Designing a nanobody against RimP

A proline in a helical stretch of the target offers a binder a rigid ring to lean on, beside strands rich in arginine and glutamate. The target is ribosome maturation factor RimP from Planctomycetota, possibly a single domain of it. Every structure and binding effect here comes from computation, and none from measurement.

Target sequence: MTLKTQLQAQLSALSAFAGSAQTIEAVDGDLTLRCELEALDRTGCEFMRLSVSTPRLAGAATDRLQKIAAELSGRLTYLLEPISPVEVDHEQCVVQLRSSPPQKNDDGTTYYELLVRAGGELSLCRFSKQVGNVRQIVPAQVTREVLLRLAGDFEAAAK

Starting nanobody: QVQLVESGGGLVQAGGSLRLSCTASGYTYRLNIMAWYRQAPGKERELVAAINRNGSTHYADSVKGRFTISRDNTKNTVSLQMDSLKPEDTAVYYCNANDFPSGSIRGDEFWGQGTQVTVSS

The two are predicted to dock like this:
Amino acid sequence: MTLKTQLQAQLSALSAFAGSAQTIEAVDGDLTLRCELEALDRTGCEFMRLSVSTPRLAGAATDRLQKIAAELSGRLTYLLEPISPVEVDHEQCVVQLRSSPPQKNDDGTTYYELLVRAGGELSLCRFSKQVGNVRQIVPAQVTREVLLRLAGDFEAAAK
Amino acid sequence: QVQLVESGGGLVQAGGSLRLSCTASGYTYRLNIMAWYRQAPGKERELVAAINRNGSTHYADSVKGRFTISRDNTKNTVSLQMDSLKPEDTAVYYCNANDFPSGSIRGDEFWGQGTQVTVSS
Repeated sequence: MTLKTQLQAQLSALSAFAGSAQTIEAVDGDLTLRCELEALDRTGCEFMRLSVSTPRLAGAATDRLQKIAAELSGRLTYLLEPISPVEVDHEQCVVQLRSSPPQKNDDGTTYYELLVRAGGELSLCRFSKQVGNVRQIVPAQVTREVLLRLAGDFEAAAK
Repeated sequence: QVQLVESGGGLVQAGGSLRLSCTASGYTYRLNIMAWYRQAPGKERELVAAINRNGSTHYADSVKGRFTISRDNTKNTVSLQMDSLKPEDTAVYYCNANDFPSGSIRGDEFWGQGTQVTVSS
């Protein structure tokens, strides 16, 4: 049973909520998905973090991580913000991707950040950054359908 | 803070067996994937085997079929059973785990001190 199918089943079993965080975990073979939800209703949700991890990526070379990043950059077309690689850290073996350009608002900018790590994890968070301040994680607001597509694309990229 | 402590290394003849153990202490429940790496003199550190909390495993091709990684979540231990040992398995073996807190690009890497495995001809 895929991560997407399991996530769909778990979302369907939850009552709507806001203001009280819940973490969903799904497992498909060696893949572990975790989603930190802040809110859920009939059609939409807010998440603080989505991750997929696998032992298969433990010790992965930077070349493999860059291929995963390129695949995700091409797949994640439905977030309304193009996401592309911005840095490769060869010492820590991390590929960092961000929204380009970031979304601007009255208080600063917001953007997605996707990390692909040789410790065996892919993660997606949304950030808010004001000039002169430390950035903060903010909820990513997406439809249930978009969250399910993310789970599918993360699973495909991690295999 | 996490500490990893390895044990079980030693000298063994080719064809023999050893079992390595790694005990994790401290704030360990966020740790999903734990791994064994090894480093021979003059070579780069390489992955040997990895295991997640659910018991799913991954092995380097050079050890597949000979080594078995296992995990006991109640004792916070990860073990590496090494069978059919060869001289080329001679290395320092390191236990590894990572924690990836939200908002950080750099994860927190945890490594043990290493345990020497020497396989004589």

Residues are numbered sequentially along each chain, without an antibody numbering scheme. At the start, the binder's Ile33, Ala50, Asn52 and His58 gather around that proline, the target's Pro55, while the CDR3 loop reaches toward the target's Arg49 and Arg117. Each trial makes one swap in the current lead, the best design so far.

1. Problem: What is the predicted binding consequence of R106P, in CDR3? Solution: Improvement. The binder's Arg106 lies against the target's Gln92, whereas proline only grazes Arg49, and the pose shifts. The binder's Asn52 and Asn98 gain hydrogen bonds to the backbone of the target's Asp30 and Gly119, respectively. Its Phe100 loses the target's Arg49 and Arg117 and settles against Arg34. Proline restricts the backbone, so the benefit may come from reshaping the loop. R106P joins the current lead.

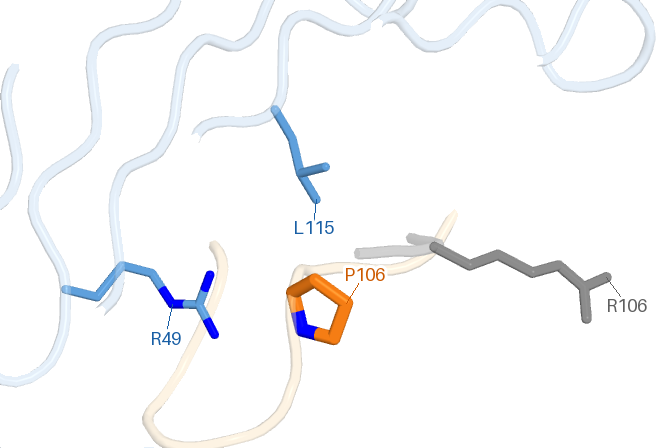
R106P near the target's Arg49 and Leu115, with the old binder laid onto the new pose, the old side chain gray, the new one orange and target residues blue. These views use one predicted model apiece and draw its polar contacts as dashes; the description keeps to bonds found in a majority of the models.

2. Problem: Which way does predicted affinity move with N52S, in CDR2? Solution: Downward. Both side chains touch the target's Pro55, but only asparagine hydrogen-bonds to the backbone of Asp30; serine is probably too short. The binder's Asn54 also loses touch with the target's Val27. Asn52 stays.

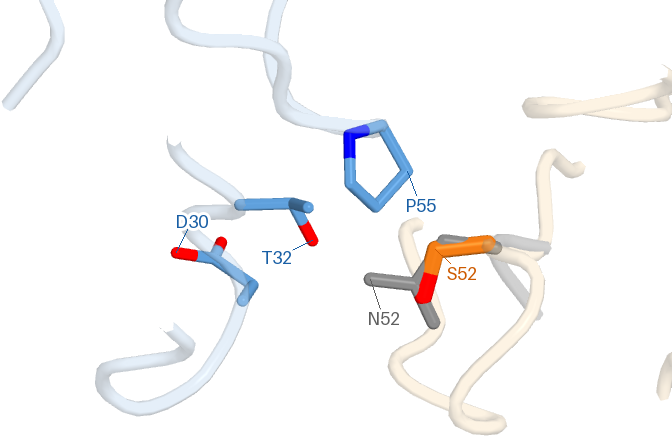
N52S with the target's Asp30, Thr32 and Pro55.

3. Problem: Briefly, what is the expected effect of N54R, also in CDR2? Solution: Essentially none. Arginine keeps asparagine's contact with the target's Val27 and adds a hydrogen bond to Thr32. That bond may only repay the cost of pinning down a long, flexible side chain. The current lead keeps Asn54.

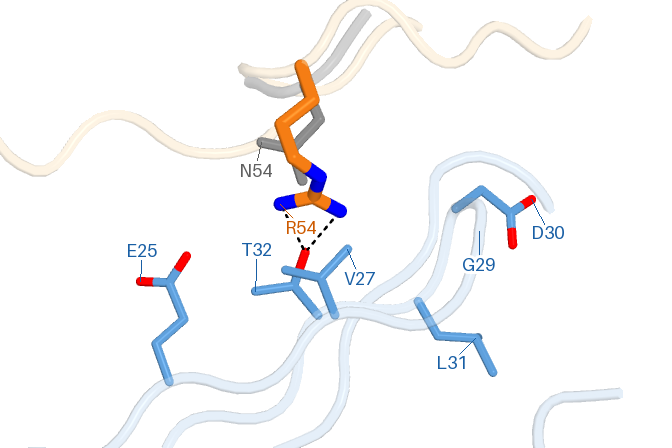
N54R with nearby target residues, including Val27 and Thr32.

4. Problem: If we introduce S102Y in CDR3, does predicted binding go down? Solution: Yes, it drops sharply. The binder's Ser102 only brushes the target's Glu36, and with tyrosine there is no reliable pose. A large ring may not suit this part of the loop, though no dependable contacts are available to show why. The swap is dropped.

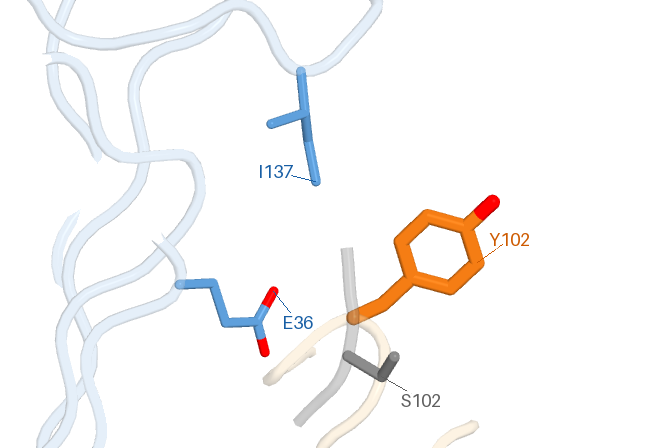
S102Y with the target's Glu36 and Ile137.

5. Problem: What word sums up the predicted binding consequence of A50N, in CDR2? Solution: Collapse. The binder's Ala50 rests its methyl group against the target's Pro55, and the asparagine variant cannot be placed with confidence. The likely reading is a snug spot with no room for a larger, polar group. Ala50 stays.

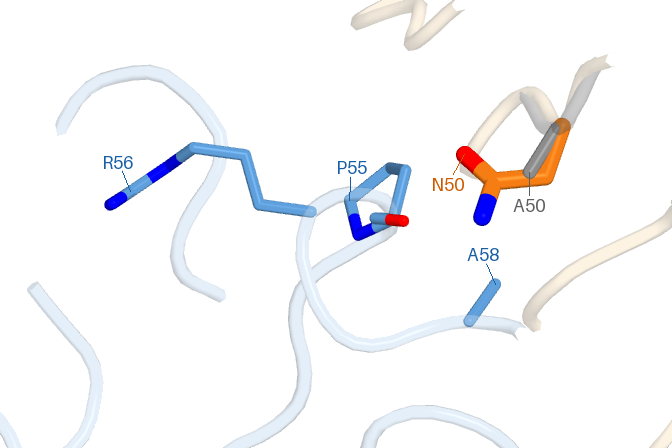
A50N laid onto the earlier design's pose, with the target's Pro55, Arg56 and Ala58.

6. Problem: In which direction does modelled affinity move with G103D, in CDR3? Solution: Steeply downward. The backbone of the binder's Gly103 hydrogen-bonds to the target's Glu36 and Arg49, while aspartate yields no trustworthy pose. A side chain may disturb that close approach, and a negative charge near Glu36 could make matters worse. Gly103 is kept.

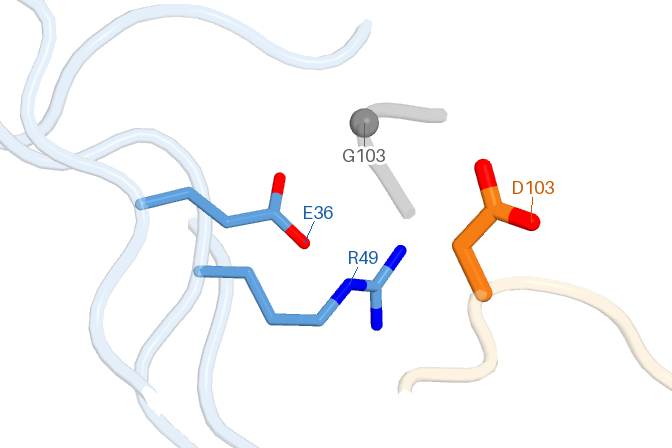
G103D laid onto the earlier design's pose, with the target's Glu36 and Arg49.

7. Problem: In short, what should P101G, in CDR3, do to binding? Solution: It is expected to enhance it. The binder's Pro101 presses against the target's Arg49, while glycine only skims Glu36, Arg49 and Glu121. Nearby, the binder's Ser104 gains contact with the target's Phe127. Direct packing shrinks, so the gain may reflect glycine's freedom to bend the loop into a better fit. The current lead now carries R106P and P101G.

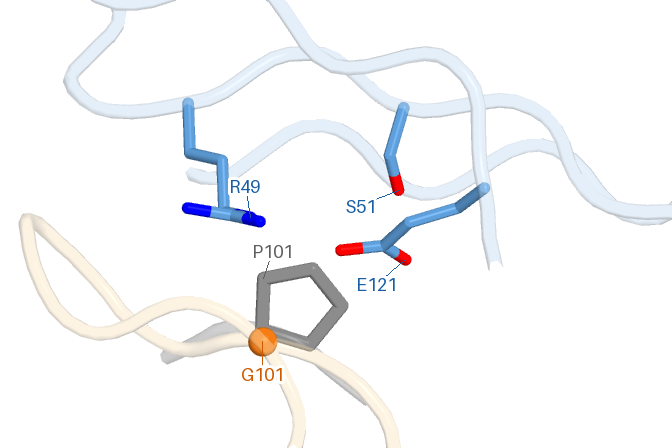
P101G with the target's Arg49, Ser51 and Glu121.

8. Problem: Does S102T, in CDR3, lower predicted binding? Solution: No, it holds about steady. Serine and threonine alike make only glancing contact with the target's Glu36 and Arg49. The position seems to tolerate an extra methyl group, though not tyrosine's bulk. Ser102 remains.

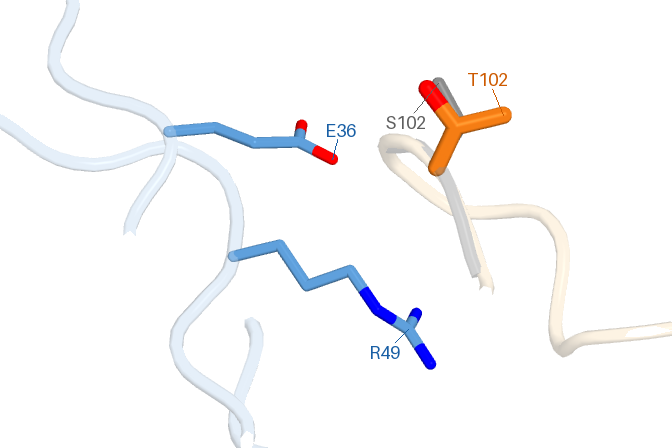
S102T with the target's Glu36 and Arg49.

9. Problem: In a word or two, what is the predicted consequence of G107K, in CDR3? Solution: Steep decline. The binder's Gly107 lightly touches the target's Arg49 and Glu121, but lysine finds no lasting partner. The binder's Gly103 loses its bond to the target's Glu36, and Ser104 leaves the target's Ile137. Gains elsewhere, including a backbone bond from the binder's Phe100 to the target's Arg49, do not compensate. The loop probably needs glycine's compactness or flexibility here, and the swap is discarded.

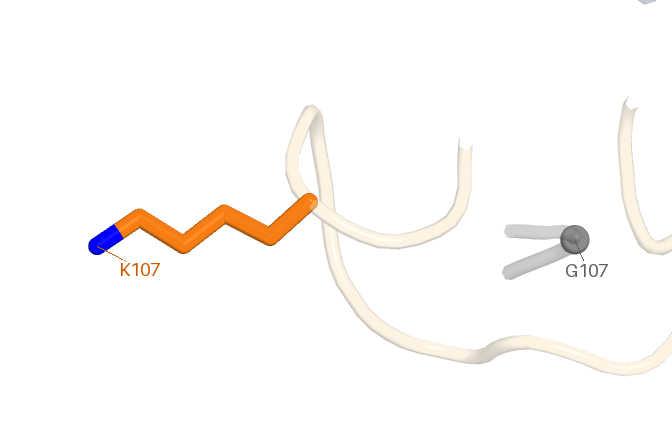
G107K with the old binder laid onto the new pose, and no target residue close enough to be drawn.

10. Problem: Where does predicted affinity go with H58I, in CDR2? Solution: Downward. Histidine and isoleucine both lie against the target's Pro55 and Arg56, so the contacts do not explain the loss. A flat, polar ring may simply suit that surface better than a branched hydrocarbon. His58 stays.

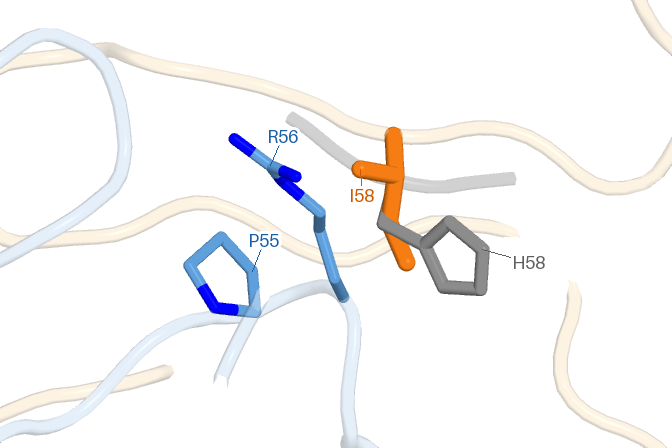
H58I with the target's Pro55 and Arg56.

11. Problem: What is the short answer on G103N, in CDR3? Solution: It is expected to diminish binding. Asparagine keeps glycine's backbone bond to the target's Glu36, adds a bond to Glu38 and touches Met48. However, the bond to Arg49 disappears, and the binder's Ser104 loses the target's Phe127 and Ile137. Since the uncharged asparagine also falls short, having any side chain here may be the difficulty. Gly103 remains.

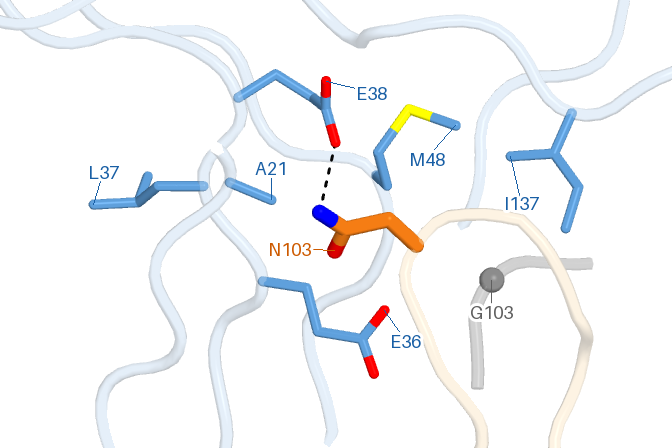
G103N with nearby target residues, including Glu36, Glu38, Met48 and Ile137.

12. Problem: If we make F100W in CDR3, does modelled binding go down? Solution: No, it goes up. Phenylalanine covers the target's Thr32 and Arg34; tryptophan keeps those and extends to Ser51, Ser53 and Glu121. The broader ring plausibly fills more of this strand surface. The binder's Ile105 also gains a backbone bond to the target's Arg49, and its Arg53 no longer sits close to the like-charged target Arg34, although Ser104 lets go of the target's Phe127. F100W joins R106P and P101G in the current lead.

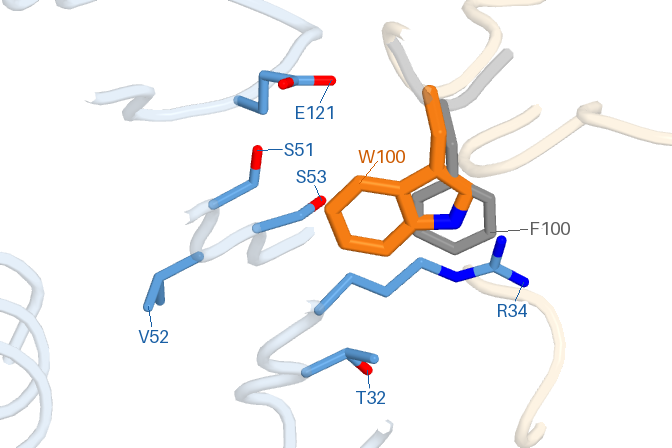
F100W with the target's Thr32, Arg34, Ser51, Val52, Ser53 and Glu121.

13. Problem: What verdict describes the predicted binding consequence of A50T, in CDR2? Solution: Collapse. Alanine sits against the target's Pro55, and threonine, like asparagine before it, leaves no credible pose. Both are bigger and more polar than alanine, so size, polarity or both could be responsible. Ala50 is kept.

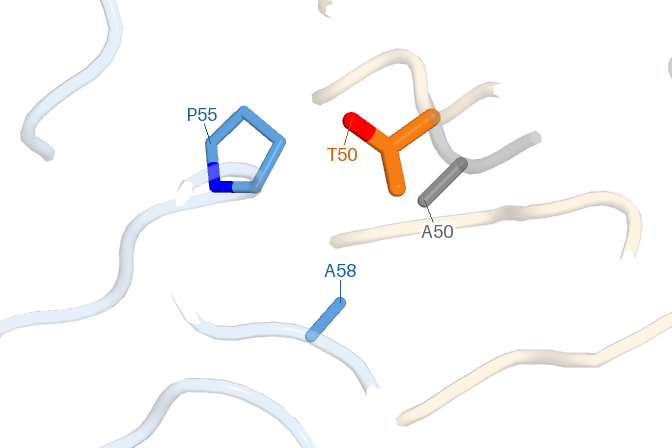
A50T with the target's Pro55 and Ala58.

14. Problem: Which way does computed affinity move with N54H, in CDR2? Solution: Nowhere much; it stays put. Histidine preserves asparagine's contact with the target's Val27 and adds a hydrogen bond to Glu25. As with arginine, the extra bond brings no clear benefit, perhaps because water competes for it. Asn54 stays.

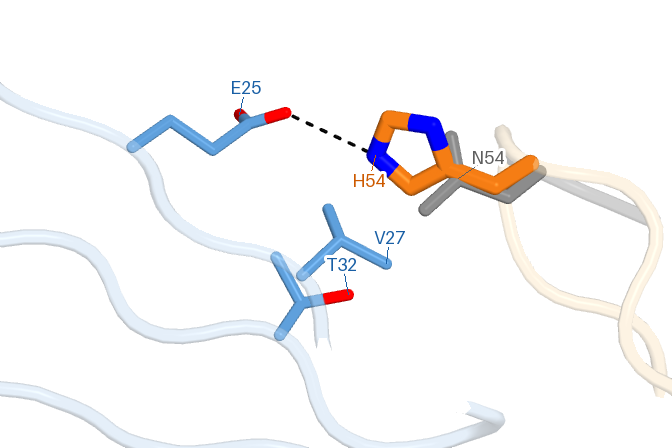
N54H with the target's Glu25, Val27 and Thr32.

15. Problem: Briefly, what is G101N, in CDR3, expected to do? Solution: Diminish binding greatly. In the current lead, the backbone of Gly101 hydrogen-bonds to the target's Glu121. Asparagine bonds to Arg49 instead, and its neighbors suffer: the binder's Trp100 loses the target's Glu121, and Gly103 loses its bonds to the target's Glu36 and Arg49. New packing by the binder's Ile105 and Ile33 does not make up for it. Glycine outperforms both proline and asparagine, suggesting that the loop fits best with no side chain here. Gly101 stays.

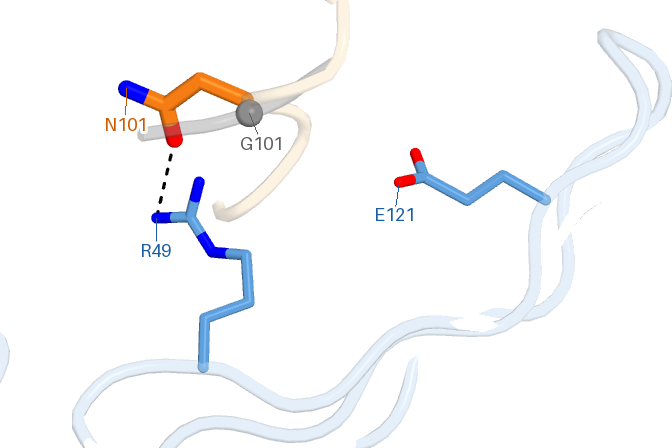
G101N with the target's Arg49 and Glu121.

16. Problem: With Trp100 now in place, does S102T lower predicted binding? Solution: No, it again holds about steady. Either side chain just brushes the target's Glu36 and Arg49, so the added methyl seems to have little to work with. The current lead is unchanged.

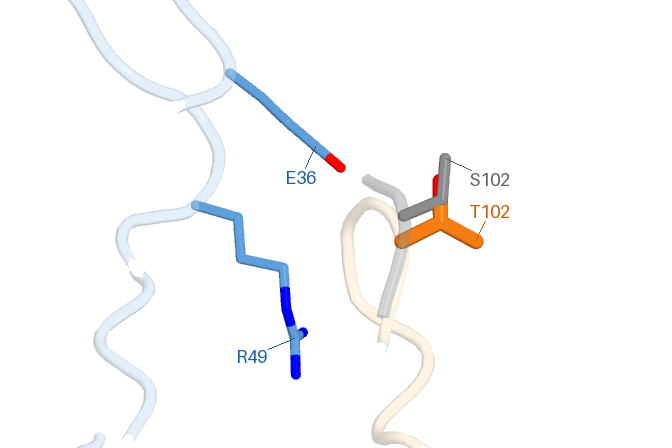
S102T with the target's Glu36 and Arg49.

The best design carries F100W, P101G and R106P, all in CDR3. It is predicted to bind far better than the starting nanobody, and its interface is modelled with confidence.

Final nanobody: QVQLVESGGGLVQAGGSLRLSCTASGYTYRLNIMAWYRQAPGKERELVAAINRNGSTHYADSVKGRFTISRDNTKNTVSLQMDSLKPEDTAVYYCNANDWGSGSIPGDEFWGQGTQVTVSS

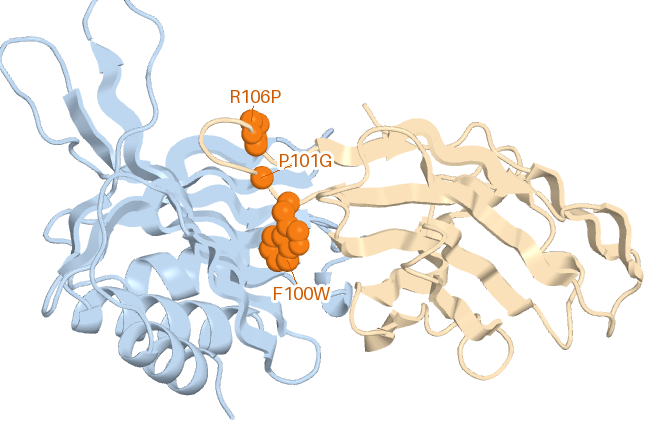
The final complex, with the target pale blue, the binder pale orange and the side chains that differ from the start as orange spheres.

So what does this target want? Around its Pro55, the predictions favor a close fit from the binder's Ile33, a small Ala50, Asn52 and the ring of His58. Beside them, the framework's Tyr37 and Leu47 hold the target's Gly59 and Ala58, though neither was varied. On the strands, the predictions favor a broad aromatic at binder position 100, proline at 106, and glycines at 101, 103 and 107, whose backbone bonds to the target's Glu121, Glu36, Arg49 and Arg117.

The swaps to avoid, by these predictions, are side chains on those glycines, larger polar residues at 50, serine at 52, isoleucine at 58 and a bulky ring at 102. Position 54 accepts varied polar residues and 102 accepts serine or threonine, but an extra side-chain hydrogen bond is not enough by itself to improve predicted binding.